# Antibody Fv mutations against a Leptospira 2Fe-2S ferredoxin-type protein

The target, a 2Fe-2S ferredoxin-type domain-containing protein from Leptospira: MGFKIHFPDLKRNIEVEDQETILDSSLNAGIDLAYSCRFGRCGVCKILLLSGKVEHLSLGKFSLTGEEKEEGFILACRSVPLSDLILPWTKKSPGNKS

The starting Fv: VH: QVQLVESGGGVVQPGRSLRLSCAASGFTFSKSDMHWVRQAPGKGLEWVAIIFYVGSDTYYADSVKGRFTISRDNSKNTLHLQMNSLRAEDTAIYYCARIPSPSENRRLYDAMDVWGQGTTVTVSS VL: QSVLTQPPSVSEAPRQRVTISCSGSSSDVEIDAVNWYQQFPGKAPKLLIYYNNNRLSGVSDRFSGSKSGTSASLAISGLQSEDEAYYYCAATVSTVDGYVFGGGTKLTVL

Computed backbone of the complex, before any changes:
């Protein structure tokens, strides 16, 4: 049922519970992804999807353009895994509301 | 059987405080984001605040920032709204509402599928 | 809440069709997925349509939602007197944090 997310920079795997967003699952696992608004508006949670597929819950072009989606960017706060994923992690991510 | 019941409304003078409660039953409260929404007499719906179930992050409408605090107690299935420095324009019916857990339907992520009956707050001198 | 614009009222005869619009108040306001709520006088709001066009279980198929570009619509066909209510669109939008309700539309069945 659930999918797994691998963070090679942290050498960690986490499980995504019950169709949760990437952000929610990561925070529950103690992985401090960058985020701010949680509504898909500000773009702070934008992250490059290294491998896998997601469903995007936001329809507008607030902070994630069609070109960015084609380049593999997702909003962690508004994306749900459709497969196992590989995501980067870096300490220098923009602002964090933790 | 999903149910939300608000309480704590009343008549208060401007500048005073009230604390609202919302008792939840029939669902996994700890997996639901929770909202407060208010409606002034004769007016439309106004979103007030949200508390997310992961991280317990809180966000507020500009009209209440700094004066209202949303909180939750998952062990008691209870949502709260602490309202300080009340003003006449805060007079309204206050509803609590839930977003179901993602496993129930993730497309309801922004939608409030169950509402309480509301509790009335009147702020008058 | 004024960033989502709805007509203040709409009226139509029984058995006819009515459409209620929902759009951003200016070109700056982009609208995410739209939800529609029905509210009878003295009652709590009730979710009808979520994520633009999905009916909540138990909602009549006379109600339908759509979204095209920067505008969303709720359509009600086969109008009945029991449809008299206020209708609210709601969404997250590009210009404010949080959730926004439209101003509401009073539906009168003539």
């Amino acid at each position: 049922m659930g999918f797994k997310i691998h963070f090679p920079d942290l050498k960690r795997n986490i499980e995504v519970e019950d169709q949760e967003t990437i952000l929610d699952s990561s925070l529950n696992a103690g992985i401090d992804l960058a985020y701010s608004c949680r509504f898909g508006r500000c773009g702070v949670c934008k992250i490059l999807l290294l491998s896998g597929k997601v469903e995007h819950l936001s329809l507008g072009k607030f902070s994630l353009t069609g070109e960015e989606k084609e380049e593999g960017f997702i909003l962690a706060c508004r994306s749900v895994p459709l497969s196992d994923l590989i995501l980067p992690w870096t300490k220098k991510s923009p602002g964090n509301k933790s | 059987q999903v149910q939300l019941v608000e309480s704590g409304g009343g008549v208060v003078q401007p500048g005073r405080s009230l604390r609202l409660s919302c008792a939840a039953s029939g669902f996994t409260f700890s997996k639901s984001d929770m909202h407060w929404v208010r409606q002034a007499p004769g007016k439309g719906l106004e979103w007030v605040a949200i508390i997310f179930y992961v991280g317990s992050d809180t966000y507020y409408a500009d009209s209440v920032k700094g004066r209202f605090t949303i909180s939750r107690d998952n062990s008691k299935n209870t949502l709260h709204l602490q309202m300080n420095s009340l003003r006449a324009e805060d007079t309204a019916i206050y509803y609590c509402a839930r977003i179901p857990s993602p496993s129930e339907n993730r497309r309801l992520y922004d939608a409030m599928d169950v509402w309480g009956q509301g509790t009335t707050v009147t702020v008058s001198s | 809440q004024s960033v989502l614009t709805q007509p203040p009222s709409v009226s139509e005869a029984p058995r006819q069709r009515v459409t209620i619009s929902c759009s951003g108040s200016s070109s700056d306001v982009e609208i995410d997925a739209v939800n529609w709520y029905q509210q009878f006088p003295g009652k709590a709001p009730k979710l009808l349509i979520y994520y633009n066009n999905n009916r909540l279980s138990g909602v009549s198929d006379r109600f339908s939602g759509s979204k095209s570009g920067t505008s969303a619509s709720l359509a009600i066909s086969g109008l009945q007197s029991e449809d008299e209510a206020y209708y609210y669109c709601a969404a997250t939008v590009s210009t404010v944090d949080g959730y926004v309700f439209g101003g509401g539309t009073k539906l009168t069945v003539l």

The site combines a helical patch (Asp24, Leu27, Asn28), loops spanning Tyr35 to Arg41 and Leu57 to Ser63, and nearby polar residues including Gln19, Glu55 and Arg78. Binder residues are labelled HC (heavy chain) or LC (light chain), and all others belong to the target. Numbering is sequential along each chain.

None of these binders has been made or assayed, so all structures and outcomes are computed. Each step is compared with the parent sequence, the best design up to that point.

## Step 1: HC Arg107Asp

With HC Arg107Asp, predicted engagement of the target wanes sharply. The arginine, in CDR-H3, forms a salt bridge with Glu55, whereas the variant has no reliable pose. Placing one acid opposite another probably turns attraction into repulsion.

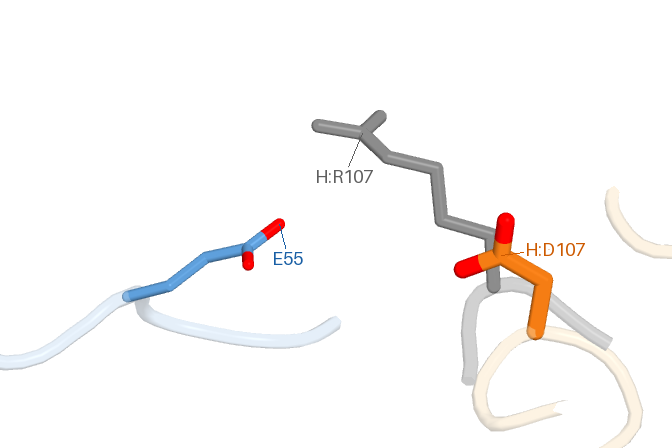
HC Arg107Asp beside Glu55, with the old side chain gray, the new one orange and target residues blue. Throughout, dashed lines are the polar contacts of just the one model drawn; only those that persist from model to model count as bonds in the text.

## Step 2: HC Val54Ile

HC Val54Ile yields a binder predicted to grip the target far less firmly than the parent sequence does. In CDR-H2, both side chains rest against Asp24, Leu27 and Asn28, and the backbone hydrogen bond to Arg38 survives. Elsewhere, HC Thr58 loses a bond to Lys97 while the light chain gains contacts. These changes do not explain so large a drop, though the fit against the helix may be tight.

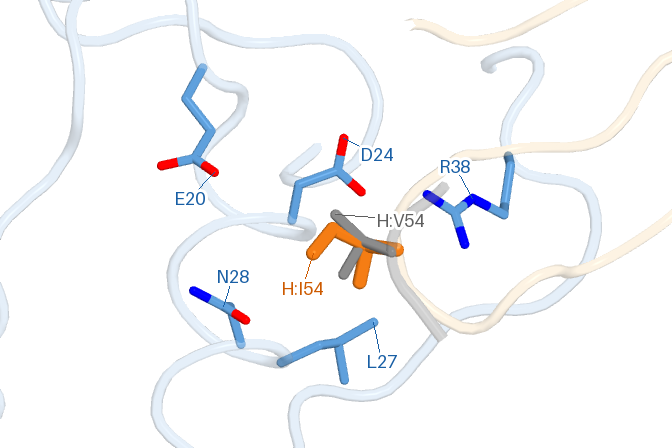
HC Val54Ile with Glu20, Asp24, Leu27, Asn28 and Arg38.

## Step 3: LC Thr92Ile and LC Ser94Gly

If LC Thr92Ile and LC Ser94Gly are engineered into CDR-L3, the target is expected to find the binder a tighter partner. The isoleucine keeps threonine's contact with Phe39, reaches Arg78 and adds a backbone hydrogen bond to Ser58. The glycine gives up serine's contact with Phe62 and only grazes the two target loops. More nonpolar surface beside a smaller neighbour may seat CDR-L3 better, although neither mutation is tested alone. Both enter the parent sequence.

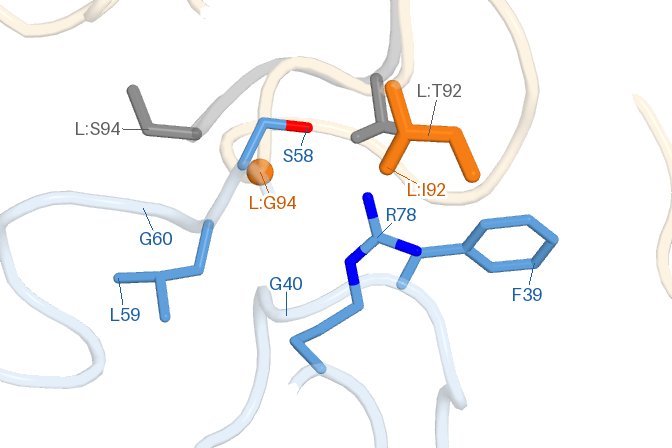
LC Thr92Ile and LC Ser94Gly near Phe39, Ser58 and Arg78, with the old binder superposed on the new pose.

## Step 4: HC Arg106Phe and LC Asp28Tyr

If HC Arg106Phe and LC Asp28Tyr are made, the binder is predicted to bind much worse. The CDR-H3 arginine's salt bridge to Asp18 gives way to phenylalanine contacts with Gln19, Glu55 and Val80. In CDR-L1, tyrosine lies against Phe62 just as aspartate does. A ring may be a poor exchange for a positive charge on this acidic surface, but either mutation could be responsible.

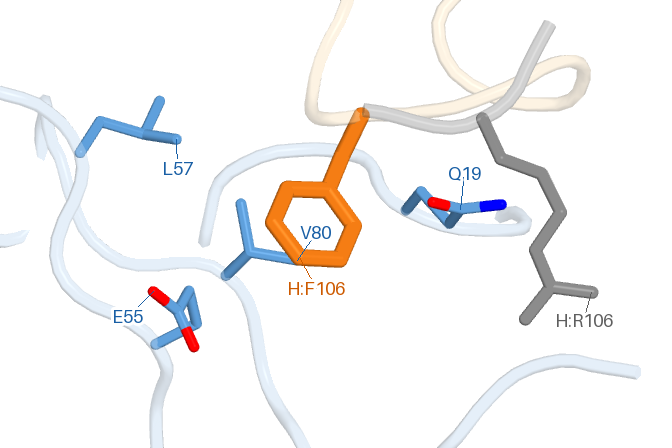
HC Arg106Phe near Gln19, Glu55 and Val80, with the old binder superposed on the new pose.

## Step 5: HC Asp110Lys and LC Asp28Lys

Next to the parent sequence, the variant with HC Asp110Lys and LC Asp28Lys has far weaker computed binding. HC position 110, in CDR-H3, trades a salt bridge with Arg78 for one with Asp24. LC Lys28 leaves Phe62 and merely brushes Lys61, and the hydrogen bonds from HC Tyr109 to Glu55 and LC Ile92 to Ser58 disappear. Both reversals put positive charge near basic residues, which may unsettle the interface.

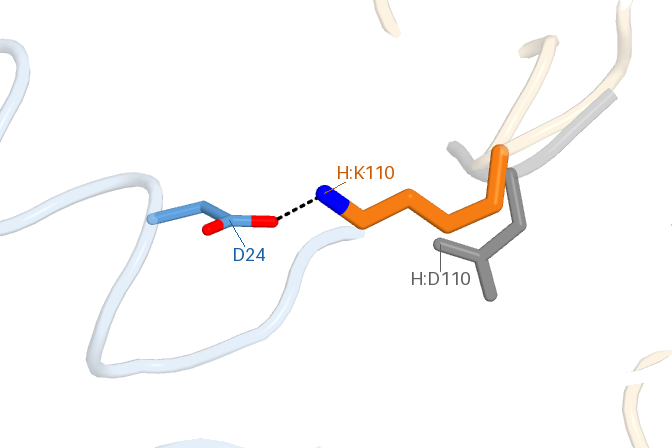
HC Asp110Lys with Asp24, with the old binder superposed on the new pose.

## Step 6: HC Tyr109Arg and LC Asp97Pro

HC Tyr109Arg and LC Asp97Pro render the modelled binder less sticky toward the target. The CDR-H3 tyrosine covers Gln19, Leu57 and Val80 and hydrogen-bonds to Glu55, while arginine pairs with Asp24 instead. In CDR-L3, proline touches Cys37 and Phe39 but forfeits aspartate's salt bridge to Arg41. The pose moves, and the new contacts apparently fail to repay those lost.

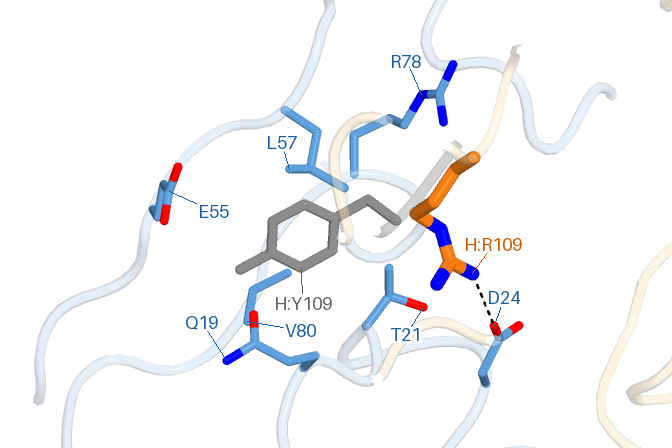
HC Tyr109Arg among Gln19, Asp24, Glu55, Leu57 and Val80.

## Step 7: HC Phe52Trp and LC Tyr51Ser

Modelled engagement falls steeply with HC Phe52Trp and LC Tyr51Ser. In CDR-H2, tryptophan retains phenylalanine's contacts with Arg38 and Phe39. In CDR-L2, serine loses tyrosine's hydrogen bond to Glu55 and its contact with Leu57. The binder also shifts, which could reflect the bulkier ring, the missing tyrosine or both.

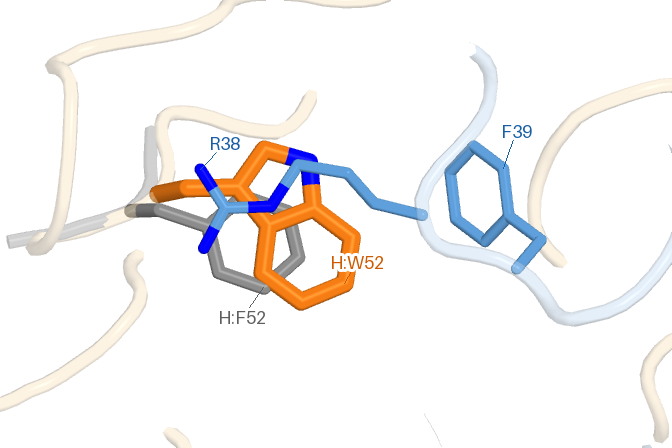
HC Phe52Trp against Arg38 and Phe39.

## Step 8: HC Phe52Ser and HC Leu108Phe

HC Phe52Ser with HC Leu108Phe yields a much feebler predicted grip. No dependable pose emerges. Serine is probably too small to cover Arg38 and Phe39 as phenylalanine does, though added bulk in CDR-H3, where the leucine only skims Gln19, may also matter.

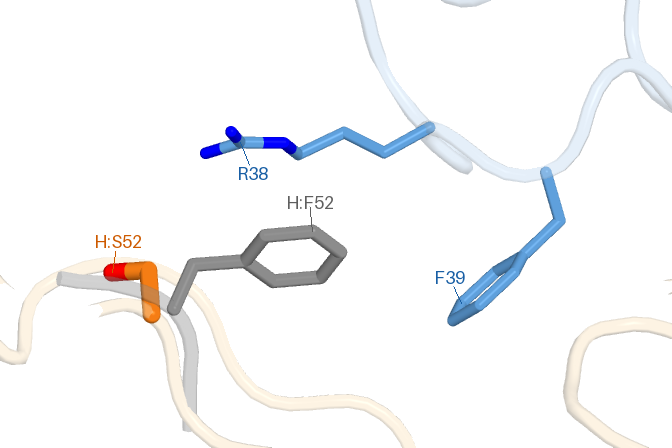
HC Phe52Ser near Arg38 and Phe39, with the variant superposed on the parent's pose.

## Step 9: HC Gly55Arg

With HC Gly55Arg engineered in, the target should find the binder a tighter partner, according to the prediction. This CDR-H2 glycine makes no lasting contact, whereas arginine lies along Leu27 and forms a salt bridge with the target's Asp32. Its long aliphatic stem and charged tip seem to suit a hydrophobic residue next to an acid. The mutation is carried forward.

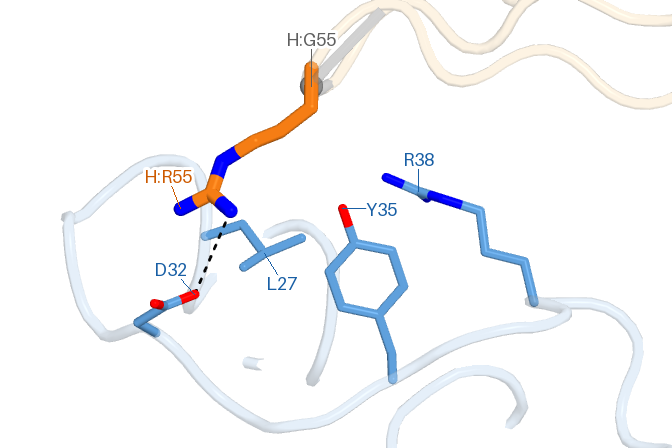
HC Gly55Arg with the target's Leu27, Asp32, Tyr35 and Arg38.

## Step 10: HC Phe52Gln and HC Tyr59Phe

If HC Phe52Gln and HC Tyr59Phe are made, computed binding is far worse. In the parent sequence, both CDR-H2 rings press on Arg38 and Phe39, and HC Tyr59 also touches Cys37 and hydrogen-bonds to the Ser36 backbone. The variant cannot be placed with confidence, plausibly because it lacks both a ring and that hydroxyl.

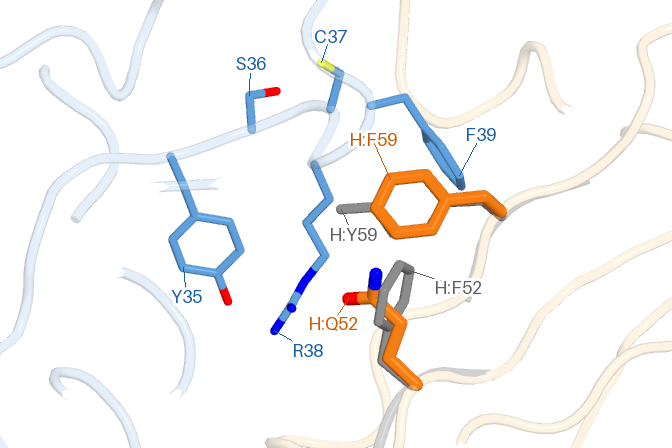
HC Phe52Gln and HC Tyr59Phe along Tyr35 to Phe39, with the variant superposed on the parent's pose.

## Step 11: LC Asp28Ile and LC Ile92Tyr

Next to the parent sequence, the variant with LC Asp28Ile and LC Ile92Tyr is predicted to bind much worse. Its pose is uncertain. Tyrosine may be too large for the space isoleucine fills between Phe39 and Arg78, but replacing the aspartate beside Phe62 could also contribute.

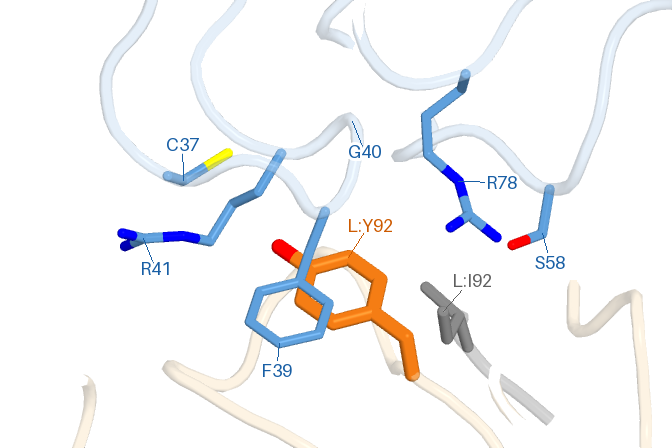
LC Ile92Tyr near Phe39, Arg41, Ser58 and Arg78.

## Step 12: HC Val54Tyr and HC Tyr109Ile

HC Val54Tyr and HC Tyr109Ile leave the modelled binder far less sticky. HC Tyr54 still meets Leu27 and Asn28 but loses Asp24 and the backbone bond to Arg38. HC Ile109 keeps Leu57 and gains Arg78, at the cost of Gln19 and the hydrogen bond to Glu55. Both losses may count, and the first agrees with step 2 in suggesting little room beyond valine.

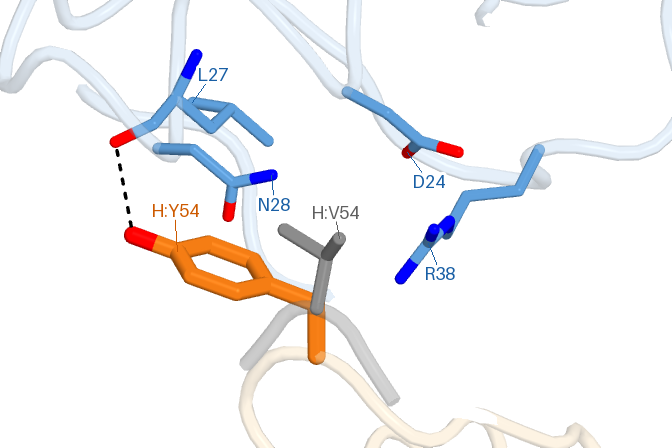
HC Val54Tyr with Asp24, Leu27, Asn28 and Arg38.

## Step 13: HC Asp57Gly and HC Arg106Tyr

Predicted engagement wanes with HC Asp57Gly and HC Arg106Tyr. The CDR-H2 aspartate hydrogen-bonds to Tyr35 and forms a salt bridge with Arg38, and glycine can do neither. HC Arg106 only grazes Gln19 in this parent, while tyrosine contacts Gln19 and Leu57 and hydrogen-bonds to Glu55. The pose shifts and HC Asp110 loses its bridge to Arg78, so the broken charge pairs may outweigh the gains.

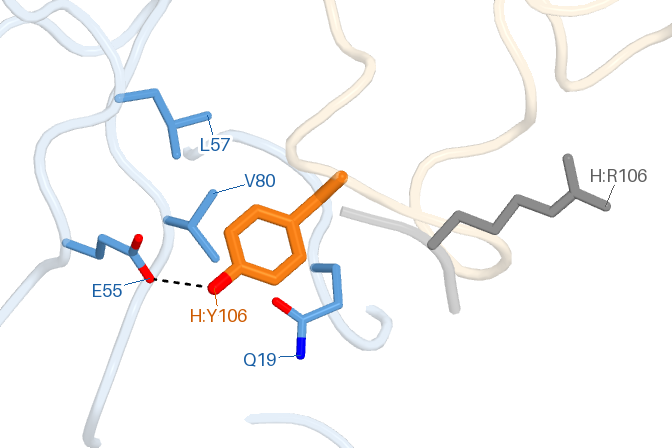
HC Arg106Tyr near Gln19, Glu55 and Leu57, with the old binder superposed on the new pose.

## Step 14: HC Tyr59His

HC Tyr59His yields a binder expected to hold the target far less firmly. Histidine keeps Cys37 and Phe39 but loses Arg38, and its hydrogen bond goes to the backbone of Cys37 instead of Ser36. The binder moves, breaking the bond from LC Tyr51 to Glu55. Tyrosine's longer reach appears to help set the pose.

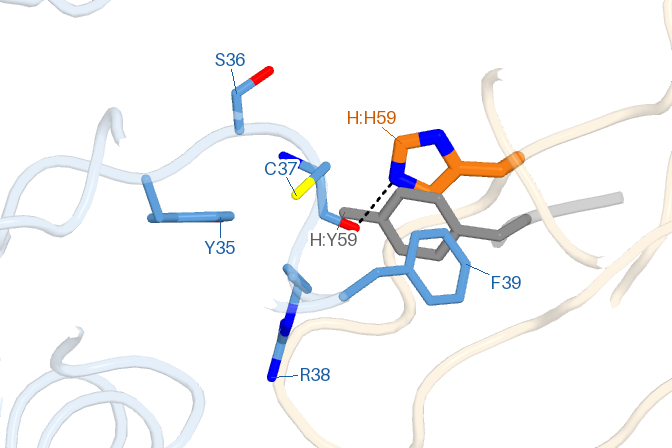
HC Tyr59His along Tyr35 to Phe39.

## Step 15: HC Phe52Tyr and LC Thr95Glu

If HC Phe52Tyr and LC Thr95Glu are introduced, the target meets a much looser predicted partner. The tyrosine keeps Arg38 but loses Phe39. In CDR-L3, threonine's faint contact with Arg41 vanishes, and glutamate forms no salt bridge. Light-chain bonds to Ser58 and Lys61 also go. The added hydroxyl may fit poorly, though its effect is not isolated.

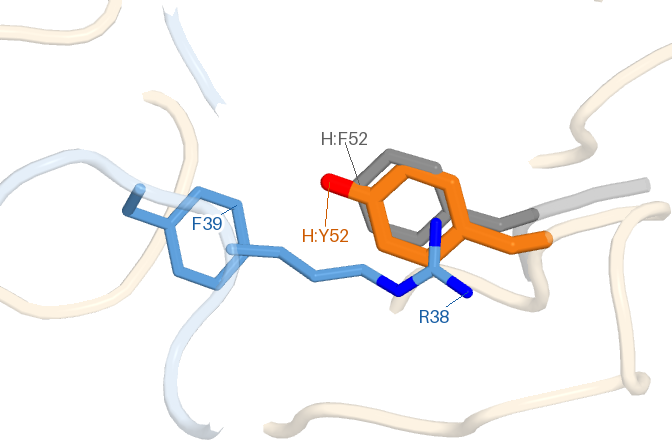
HC Phe52Tyr beside Arg38 and Phe39.

## Step 16: HC Pro102Lys and HC Leu108Thr

If HC Pro102Lys and HC Leu108Thr are made in CDR-H3, the binder is predicted to bind better. Proline's contact with Glu20 gives way to a glancing lysine contact with Asp18, and neither residue at HC position 108 steadily touches the target. HC Tyr109 gains Val80. The contacts hardly explain the improvement, although extra positive charge near acids or a changed loop shape might. Both mutations join the parent sequence.

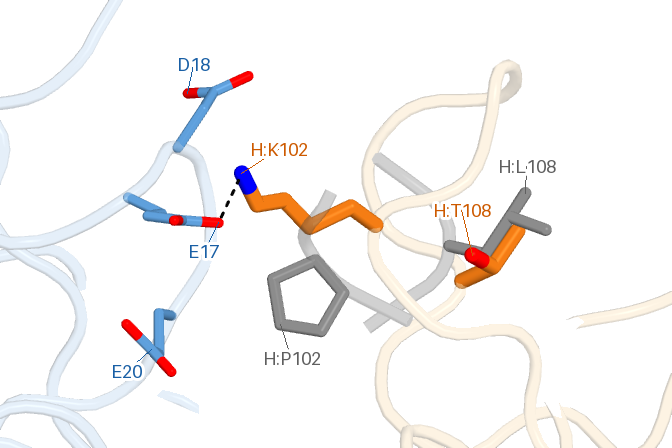
HC Pro102Lys and HC Leu108Thr with Glu17, Asp18 and Glu20.

## Step 17: LC Asp32Phe and LC Gly94Leu

Next to the parent sequence, the variant with LC Asp32Phe and LC Gly94Leu shows far weaker computed binding. In CDR-L1, phenylalanine rests on Ser58 and Leu59, where aspartate only skims Ser58, and LC Leu94 meets Arg41. However, HC Arg106 loses its bridge to Asp18 and LC Ser27 its backbone bond to Lys61. The added bulk may disturb the fit elsewhere.

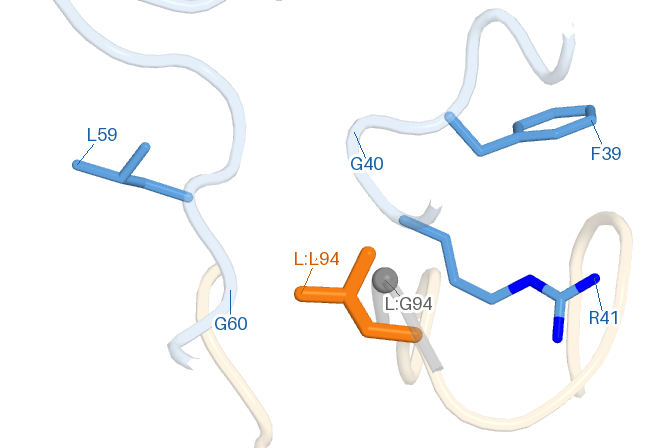
LC Gly94Leu near Phe39, Gly40, Arg41, Leu59 and Gly60.

## The resulting design

The best design combines HC Gly55Arg, HC Pro102Lys, HC Leu108Thr, LC Thr92Ile and LC Ser94Gly. It has a confidently modelled interface and is predicted to bind far better than the starting Fv.

Its sequence: VH: QVQLVESGGGVVQPGRSLRLSCAASGFTFSKSDMHWVRQAPGKGLEWVAIIFYVRSDTYYADSVKGRFTISRDNSKNTLHLQMNSLRAEDTAIYYCARIPSKSENRRTYDAMDVWGQGTTVTVSS VL: QSVLTQPPSVSEAPRQRVTISCSGSSSDVEIDAVNWYQQFPGKAPKLLIYYNNNRLSGVSDRFSGSKSGTSASLAISGLQSEDEAYYYCAAIVGTVDGYVFGGGTKLTVL

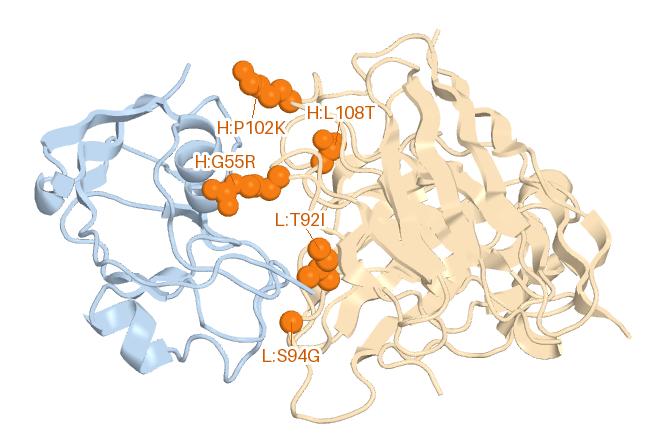
The final complex, with the target pale blue, the binder pale orange and side chains that differ from the start as orange spheres.

## What the target wants

The predictions favor aromatic cover on Arg38 and Phe39 from HC Phe52 and HC Tyr59, a compact HC Val54 against the helix, and HC Arg55 reaching Leu27 and Asp32. They also favor a medium-sized hydrophobe at LC 92 paired with glycine at LC 94, and tyrosines at HC 109 and LC 51 bonding to Glu55.

Charges fare best when matched, with HC Arg106 and HC Arg107 facing Asp18 and Glu55, and HC Asp57, HC Asp110 and LC Asp97 facing Arg38, Arg78 and Arg41. Many of these preferences rest on paired mutations and remain tentative.

The single mutations argue most directly against an acid at HC 107, extra bulk at HC 54 and a shorter ring at HC 59. New contacts alone are a poor guide when they come at the expense of existing salt bridges and hydrogen bonds.